User: The target is an HTH hxlR-type domain-containing protein from Pseudomonadota: MSLNGLRSLTCAVAKTVSTIGDPWTLMILKELFLKNRRFDEIQAMTGMSPHLLSVRMRKLEQADIVRRQAYLERPKRYEYRLTEKGISLWPVIITLKEWGERWHEWPSGVPLKLRHASCGHEMQLELSCSRCGDGVGPRDVTLEMSSDMTAERRLMAGAQV

The starting design is an 81-residue minibinder: RPRIEGFEIFDFDNGSWVLAFRNRAYYIPADDEDNGIELPTYYDSDDDDILVATMPDGRTARLYYNSDDDLILSFDGIEYS

Here is the predicted structure of the unmutated complex.
Amino acid sequence: MSLNGLRSLTCAVAKTVSTIGDPWTLMILKELFLKNRRFDEIQAMTGMSPHLLSVRMRKLEQADIVRRQAYLERPKRYEYRLTEKGISLWPVIITLKEWGERWHEWPSGVPLKLRHASCGHEMQLELSCSRCGDGVGPRDVTLEMSSDMTAERRLMAGAQV
Amino acid sequence: RPRIEGFEIFDFDNGSWVLAFRNRAYYIPADDEDNGIELPTYYDSDDDDILVATMPDGRTARLYYNSDDDLILSFDGIEYS
């Protein structure tokens, strides 16, 4: 199934992956959260060819995840800024970082630490229920699919016959 | 020699584009964006402030800064900015 096929599914994860689900796009988003906003800075940190970076940046612009903005007029120079939609991907990037820290060895300590600005403590992300505040994991939830998602999945399972 | 600092994107009507970056030029086809190519470039023999790029069909595009310091791509009689 192609990335375009994922875009058409009744599945929010599939739609997200169709937009940001390649290694280079995830690395670009990481650089933007590290405040590397200029094309040449992102290119240097990712090692991408310039044309592939321009393709990925165009895709992120079209998805309203980034916007291009002039920071100098003579000569005209641009930087990329995360939109509100783009900033909302912060938990995704931090969760990727924390997973990588947990499941790889770091002899010299983890490369990047988060410090909570208001309380001053080193922190990690935690998941909690928005209604009651309890910490939650995968065994604490039940899944309820929409009728459209259920019907689609039944058709896909039947097509394998 | 004059340098193309930063980057610029010049969109064509068919959805393809040229990326100018650090005195290099790249062509990105509309229907095959992952197969973009670097274009051959050289400075114009009569004006070394003009970077000439050879498009995939063999025609030339000309990159230069105008009097307002805007980067211009001139191709097929059309100026892009």
């Amino acid at each position: 199934m192609s990335l375009n096929g994922l875009r058409s599914l009744t599945c929010a994860v599939a739609k997200t992956v169709s937009t940001i689900g390649d290694p280079w796009t995830l690395m670009i988003l990481k650089e933007l959260f590290l405040k590397n906003r200029r094309f040449d800075e992102i290119q240097a940190m990712t090692g991408m060819s310039p044309h592939l970076l321009s393709v990925r940046m165009r895709k992120l612009e079209q998805a309203d995840i980034v916007r291009r903005q002039a920071y100098l007029e003579r000569p005209k120079r641009y930087e990329y800024r995360l939109t509100e939609k783009g900033i909302s991907l912060w938990p995704v990037i931090i969760t990727l970082k924390e997973w990588g820290e947990r499941w790889h060895e770091w002899p010299s300590g983890v490369p990047l630490k988060l410090r909570h600005a208001s309380c001053g403590h080193e922190m990690q992300l935690e998941l909690s229920c928005s209604r009651c505040g309890d910490g939650v994991g995968p065994r604490d939830v039940t899944l309820e699919m929409s009728s459209d998602m259920t019907a689609e999945r039944r058709l896909m399972a039947g097509a394998q016959v | 020699r004059p340098r193309i600092e930063g980057f610029e994107i010049f969109d064509f009507d068919n959805g393809s584009w040229v990326l100018a970056f650090r005195n290099r030029a790249y062509y990105i086809p509309a229907d095959d964006e992952d197969n973009g190519i670097e274009l051959p470039t050289y400075y114009d023999s009569d004006d070394d402030d003009i970077l000439v790029a050879t498009m995939p069909d063999g025609r030339t595009a000309r990159l230069y800064y105008n009097s307002d310091d805007d980067l211009i791509l001139s191709f097929d009689g059309i100026e892009y900015s």

How does it sit?

Expert: The binder lays its strands against the target's helices. Its Trp17, Leu19, Phe21, Tyr26 and Ile28 cover a patch around target Phe39, Pro50, His51 and Val55. Binder Glu5, Asp11, Asp34 and Asp69 pair with target arginines 77, 58, 56 and 74, respectively. All structures and binding changes here are computed, not measured.

User: What happens to binding with binder Glu8 to Tyr, Ser16 to Asp and Asp69 to Glu?

Expert: Predicted binding improves, making this the parent sequence for the next round. Tyr8 hydrogen-bonds to the backbone of target Lys76, Glu69 trades the Arg74 salt bridge for contact with target Pro75, and Asp16 has no steady partner. No swap can be credited alone.

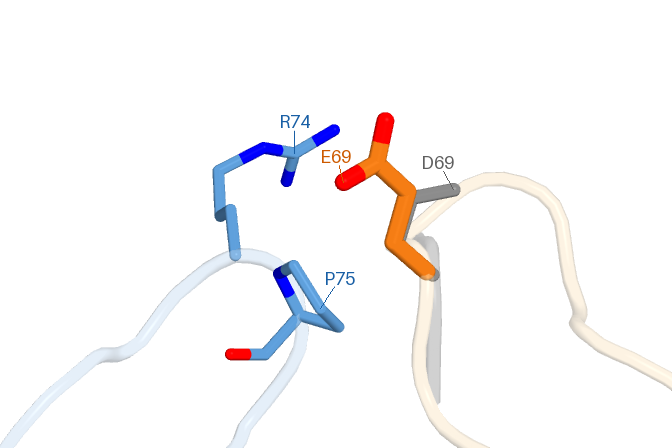
Asp69 to Glu near target Arg74 and Pro75, with the old side chain gray, the new orange and target residues blue. Here and below, any dashes link polar atoms that lie close in one sampled model; the text counts only contacts that most of the models share.

User: Is Phe21 to Thr bad news for binding?

Expert: Yes, predicted binding falls, so the parent stays. The ring rests against target Phe39, Asp40 and Pro50, whereas threonine only grazes Phe39 and Pro50, probably leaving that surface poorly covered.

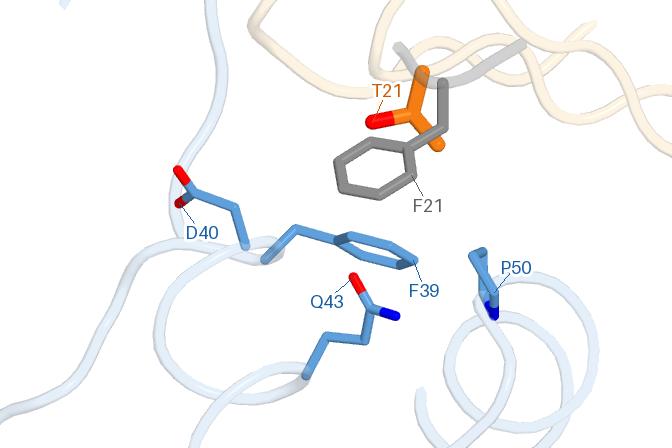
Phe21 to Thr near target Phe39, Asp40 and Pro50.

User: True or false: Phe7 to Pro with Glu79 to Asp loosens predicted binding.

Expert: False; modelled binding tightens, and both swaps join the parent. Pro7 touches less of the target than phenylalanine but keeps target Phe39 and gains a backbone hydrogen bond to target Arg68. Proline may steady the loop, though Asp79 could contribute despite having no lasting contact.

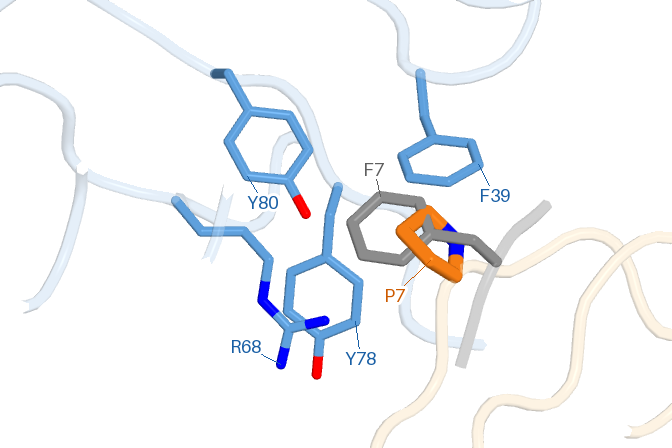
Phe7 to Pro near target Phe39, Arg68, Tyr78 and Tyr80.

User: Should we expect improvement from Ile9 to Ala, Asp11 to Ile and Asp34 to Ser?

Expert: No, expect a large decline. The variant cannot be placed reliably, so its contacts are unknown. Removing the acids that pair with target Arg58 and Arg56 is a plausible cause, though Ala9 may share the blame.

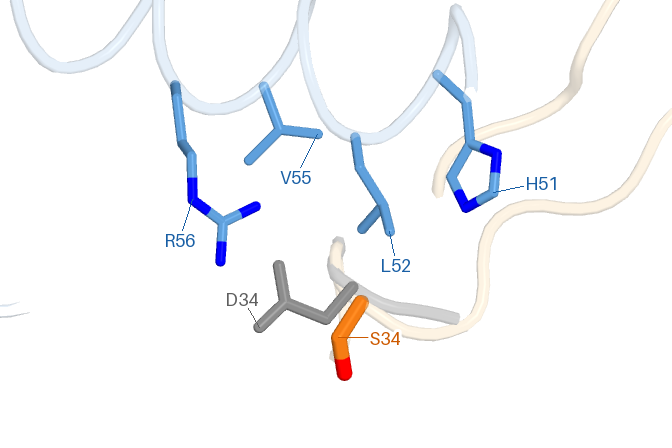
Asp34 to Ser near target His51, Leu52 and Arg56.

User: Would Ile28 to Met, Tyr65 to His and Glu69 to Arg make the complex more or less stable?

Expert: Far less stable, by prediction. Met28 keeps target His51 but loses Val55, and His65 only brushes target Pro75, where tyrosine rests. Arg69 touches target Arg74 and Pro75 but brings like charges together. Any of these could matter.

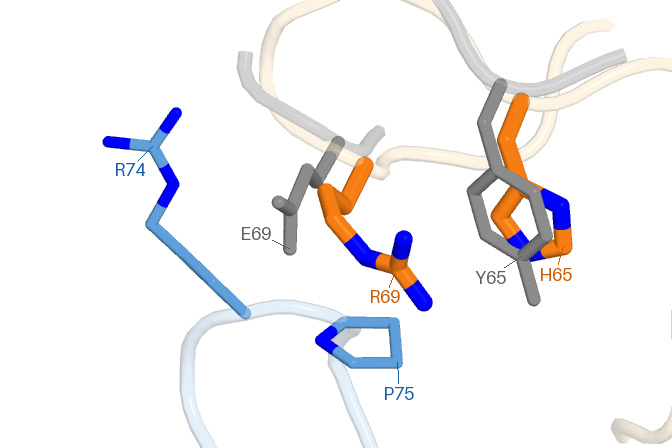
Glu69 to Arg and Tyr65 to His near target Arg74 and Pro75.

User: What happens when the binder carries Glu33 to His?

Expert: Binding is predicted to deteriorate. Histidine still meets target Val55, but the backbone hydrogen bond to target His51 disappears, as does binder Trp17's contact with target Ser54. The loop may sit differently.

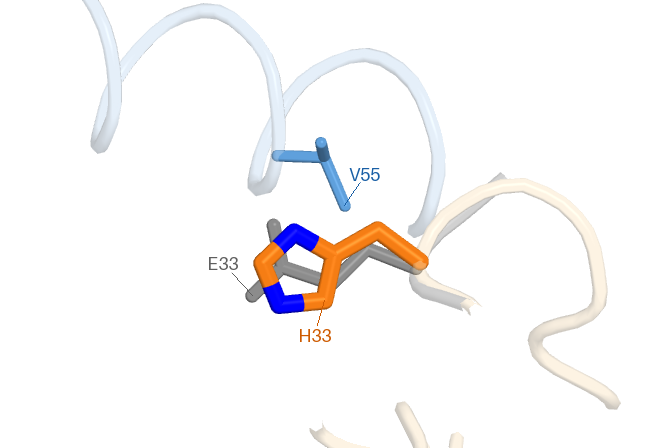
Glu33 to His beside target Val55.

User: Is Trp17 to Tyr with Ser67 to Tyr bad news?

Expert: Yes, computed binding weakens. Tyr17 hydrogen-bonds to target Ser54 and the Val55 backbone but loses tryptophan's packing against Val55. Position 67 only skims target Arg74 either way. The larger ring may be worth more than the added hydrogen bonds.

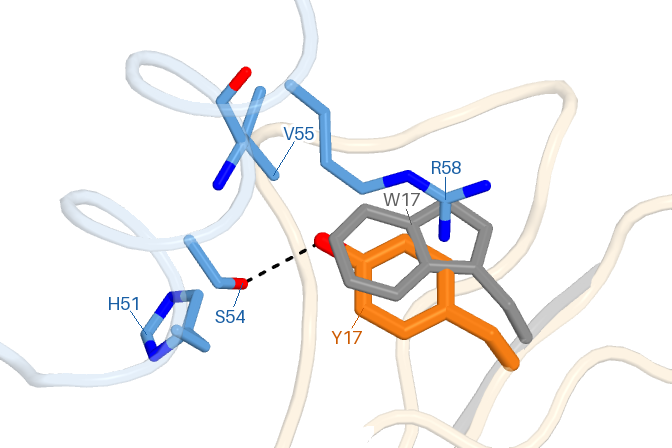
Trp17 to Tyr near target Ser54, Val55 and Arg58.

User: True or false: the Glu69 to Leu variant is predicted to bind less tightly than the parent sequence.

Expert: False; it is predicted to bind more tightly and becomes the parent. Glutamate lies against target Arg74 alone in the preceding parent, while leucine also reaches Pro75. Its nonpolar side chain probably suits the proline ring and arginine's hydrocarbon stem.

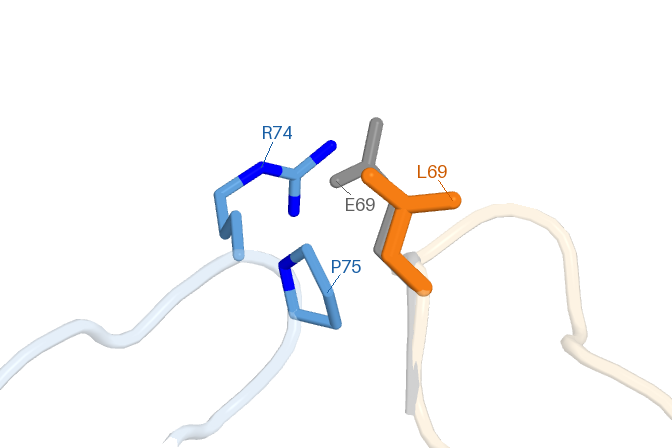
Glu69 to Leu beside target Arg74 and Pro75.

User: If we introduce Tyr65 to Glu, should the binder improve?

Expert: No, expect a decline. Contact with target Pro75 vanishes, and a salt bridge gained between binder Glu5 and target Arg77 does not make up for the changes. Aromatic rings often stack well on proline, which may explain tyrosine's advantage.

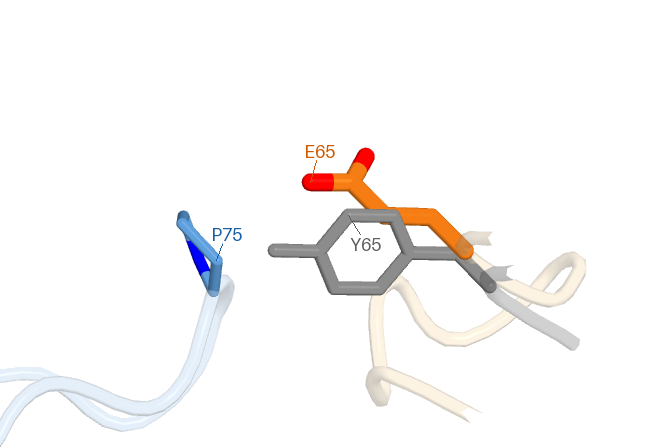
Tyr65 to Glu near target Pro75.

User: Would Leu69 to Ile leave the complex more or less stable?

Expert: Less stable, as modelled. Isoleucine leaves target Arg74 and Pro75 for Lys76, touching it and forming a hydrogen bond between backbones. Since the two side chains are isomers, shape seems to matter beyond hydrophobicity.

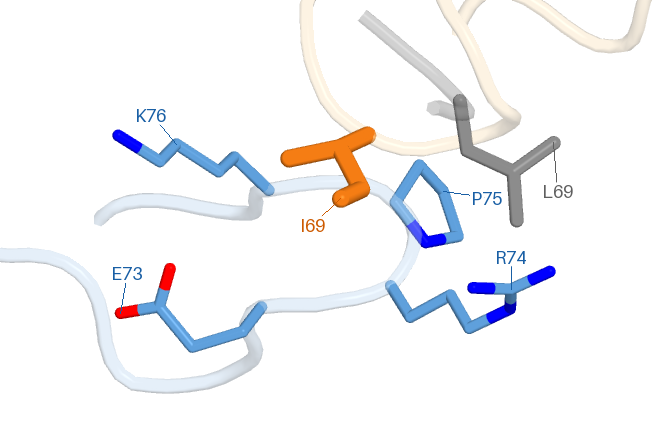
Leu69 to Ile near target Arg74, Pro75 and Lys76.

User: What happens with Tyr8 to Met, Glu33 to Leu and Tyr65 to Leu?

Expert: Predicted binding deteriorates sharply. Met8 loses the hydrogen bond to target Lys76 and scarcely reaches Tyr78. Leu33 keeps target Val55 without the backbone bond to His51, and Leu65 loses target Pro75. These losses cannot be weighed separately.

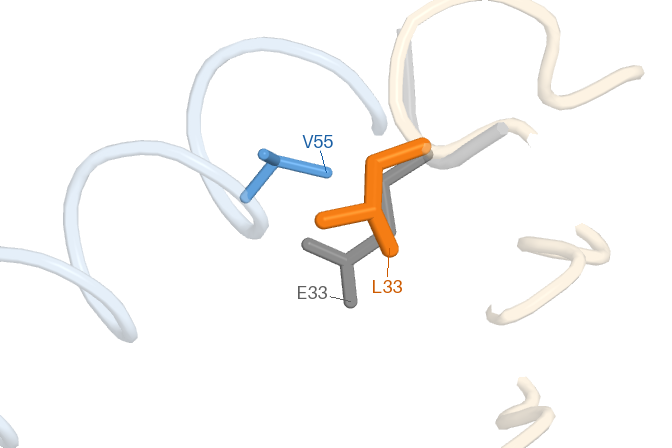
Glu33 to Leu beside target Val55.

User: Are Ile9 to Val, Leu19 to Lys and Tyr26 to Phe bad news together?

Expert: Yes, the prediction is much worse, with no reliable placement. In the parent, Leu19 meets target Pro50 and Ser54, Tyr26 meets target Pro50 and His51, and Ile9 makes only glancing contact. Burying lysine's charge could be costly, but this round does not isolate it.

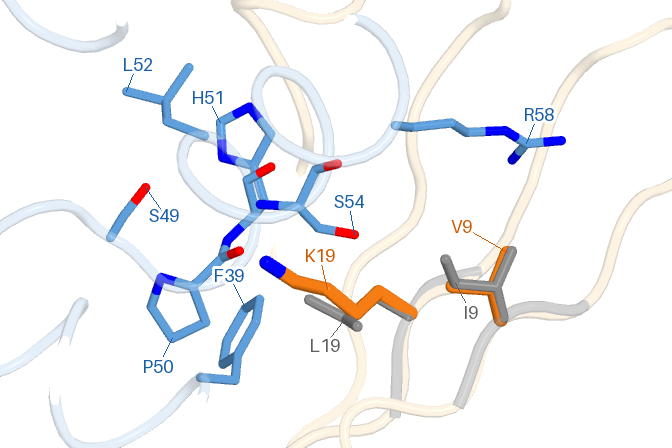
Ile9 to Val and Leu19 to Lys, overlaid on the parent's pose near target Pro50, Ser54 and Arg58.

User: True or false: Phe21 to Gln with Asp68 to Ala weakens predicted binding.

Expert: True, computed binding is far weaker. Gln21 retains target Phe39 but loses Asp40 and Pro50, while Ala68 keeps the backbone hydrogen bond to target Arg74. The threonine result points toward the missing ring, without clearing Ala68.

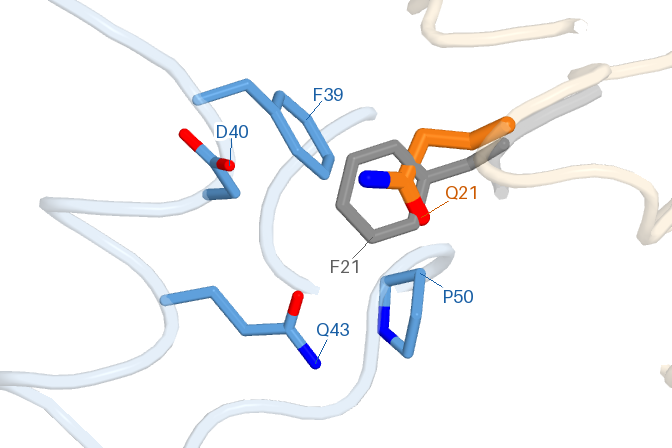
Phe21 to Gln near target Phe39, Asp40 and Pro50.

User: Should we expect Asp11 to Arg to improve the binder?

Expert: No, expect a steep decline. The salt bridge with target Arg58 gives way to two neighbouring positive charges, so repulsion probably replaces attraction.

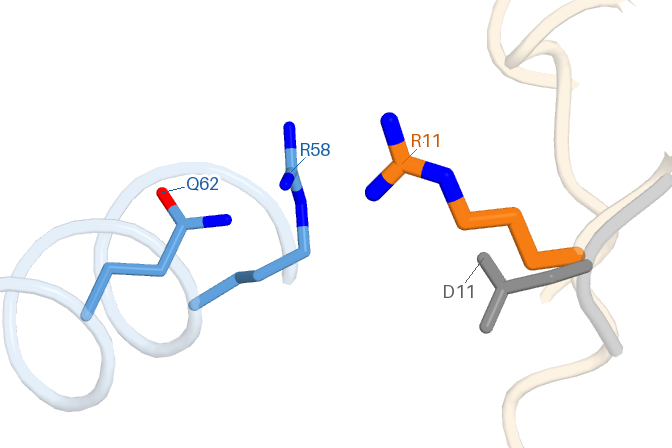
Asp11 to Arg near target Arg58 and Gln62.

User: With Glu5 to Asp, Ile9 to Val and Trp17 to Phe, is the complex more or less stable?

Expert: Much less stable, by prediction. Local contacts do not explain it: Asp5 gains a salt bridge with target Arg77, and Val9 and Phe17 keep the same partners. Elsewhere, binder Pro7 loses target Arg68 and Tyr80, and binder Tyr8 loses target Tyr78, suggesting a shifted fit.

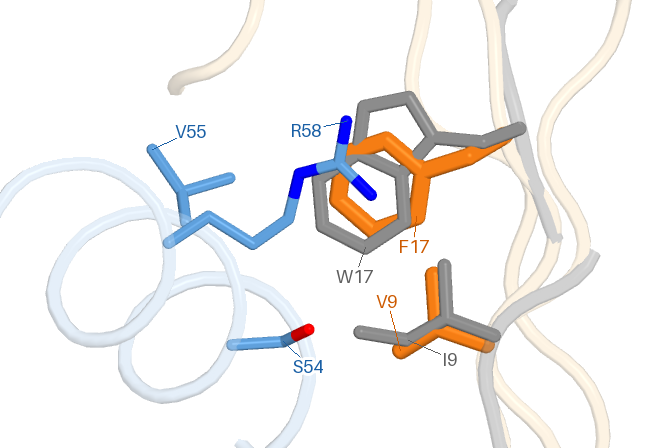
Trp17 to Phe and Ile9 to Val near target Ser54, Val55 and Arg58.

User: What does Tyr65 to Ile do to binding?

Expert: It is expected to deteriorate. Isoleucine loses target Pro75, and binder Pro7 and Tyr8 also shed contacts. A nonpolar side chain alone apparently cannot replace tyrosine here.

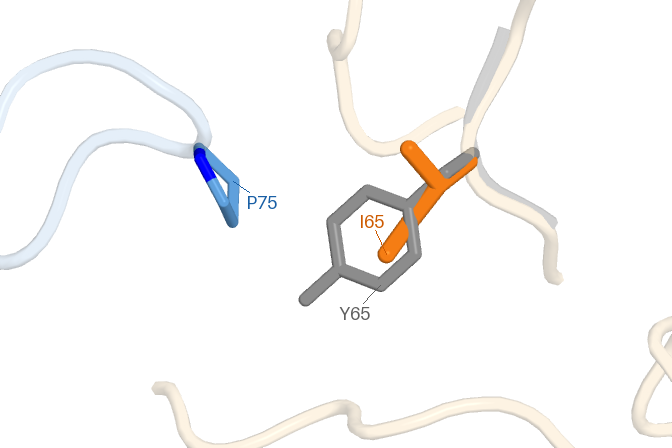
Tyr65 to Ile near target Pro75.

User: Is Phe21 to Lys with Tyr26 to Leu bad news?

Expert: Yes, predicted binding is far worse, and no trustworthy arrangement emerges. Both original rings lie against target Pro50, so replacing them, one with a charge, plausibly disrupts the central patch.

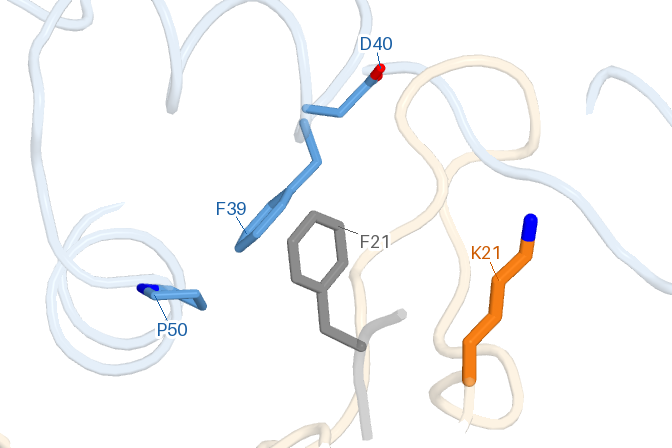
Phe21 to Lys, overlaid on the parent's pose near target Phe39, Asp40 and Pro50.

User: Which design comes out best?

Expert: The parent sequence established by Glu69 to Leu: RPRIEGPYIFDFDNGDWVLAFRNRAYYIPADDEDNGIELPTYYDSDDDDILVATMPDGRTARLYYNSDLDLILSFDGIDYS

It differs from the start by Phe7 to Pro, Glu8 to Tyr, Ser16 to Asp, Asp69 to Leu and Glu79 to Asp. Its predicted binding is far better, and its interface is modelled with confidence.

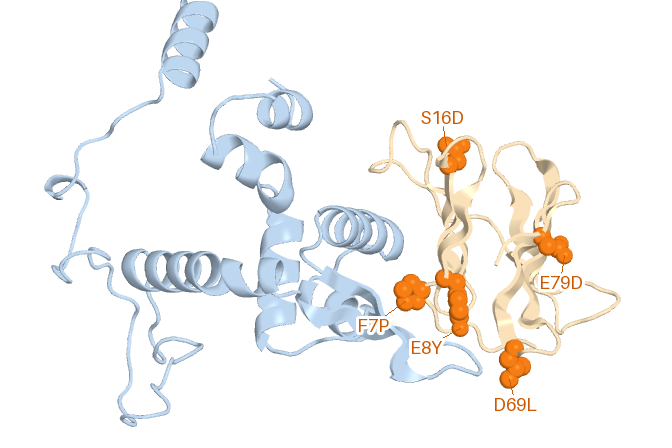
The whole complex, with the target pale blue, the binder pale orange and side chains changed from the start as orange spheres.

User: What does this target want from a binder?

Expert: The predictions favor an aromatic and nonpolar centre: binder Phe21, Leu19 and Tyr26 around target Pro50, Ile28 against target His51, and Trp17 across target Ser54, Val55 and Arg58. Around it they favor complementary charges, with binder Asp11, Asp34 and Arg22 facing target Arg58, Arg56 and Asp40, respectively.

At the target's Arg74 and Pro75 loop, they favor binder Tyr65 and Leu69. Binder Pro7, Tyr8 and Glu33 add hydrogen bonds to target Arg68, Lys76 and His51. Single swaps support the choices at binder positions 11, 21, 33, 65 and 69; the rest rely on grouped swaps or contacts alone.

The predictions argue against a positive charge at 11, giving up the rings at 21 or 65, histidine at 33, and treating isoleucine as interchangeable with leucine at 69.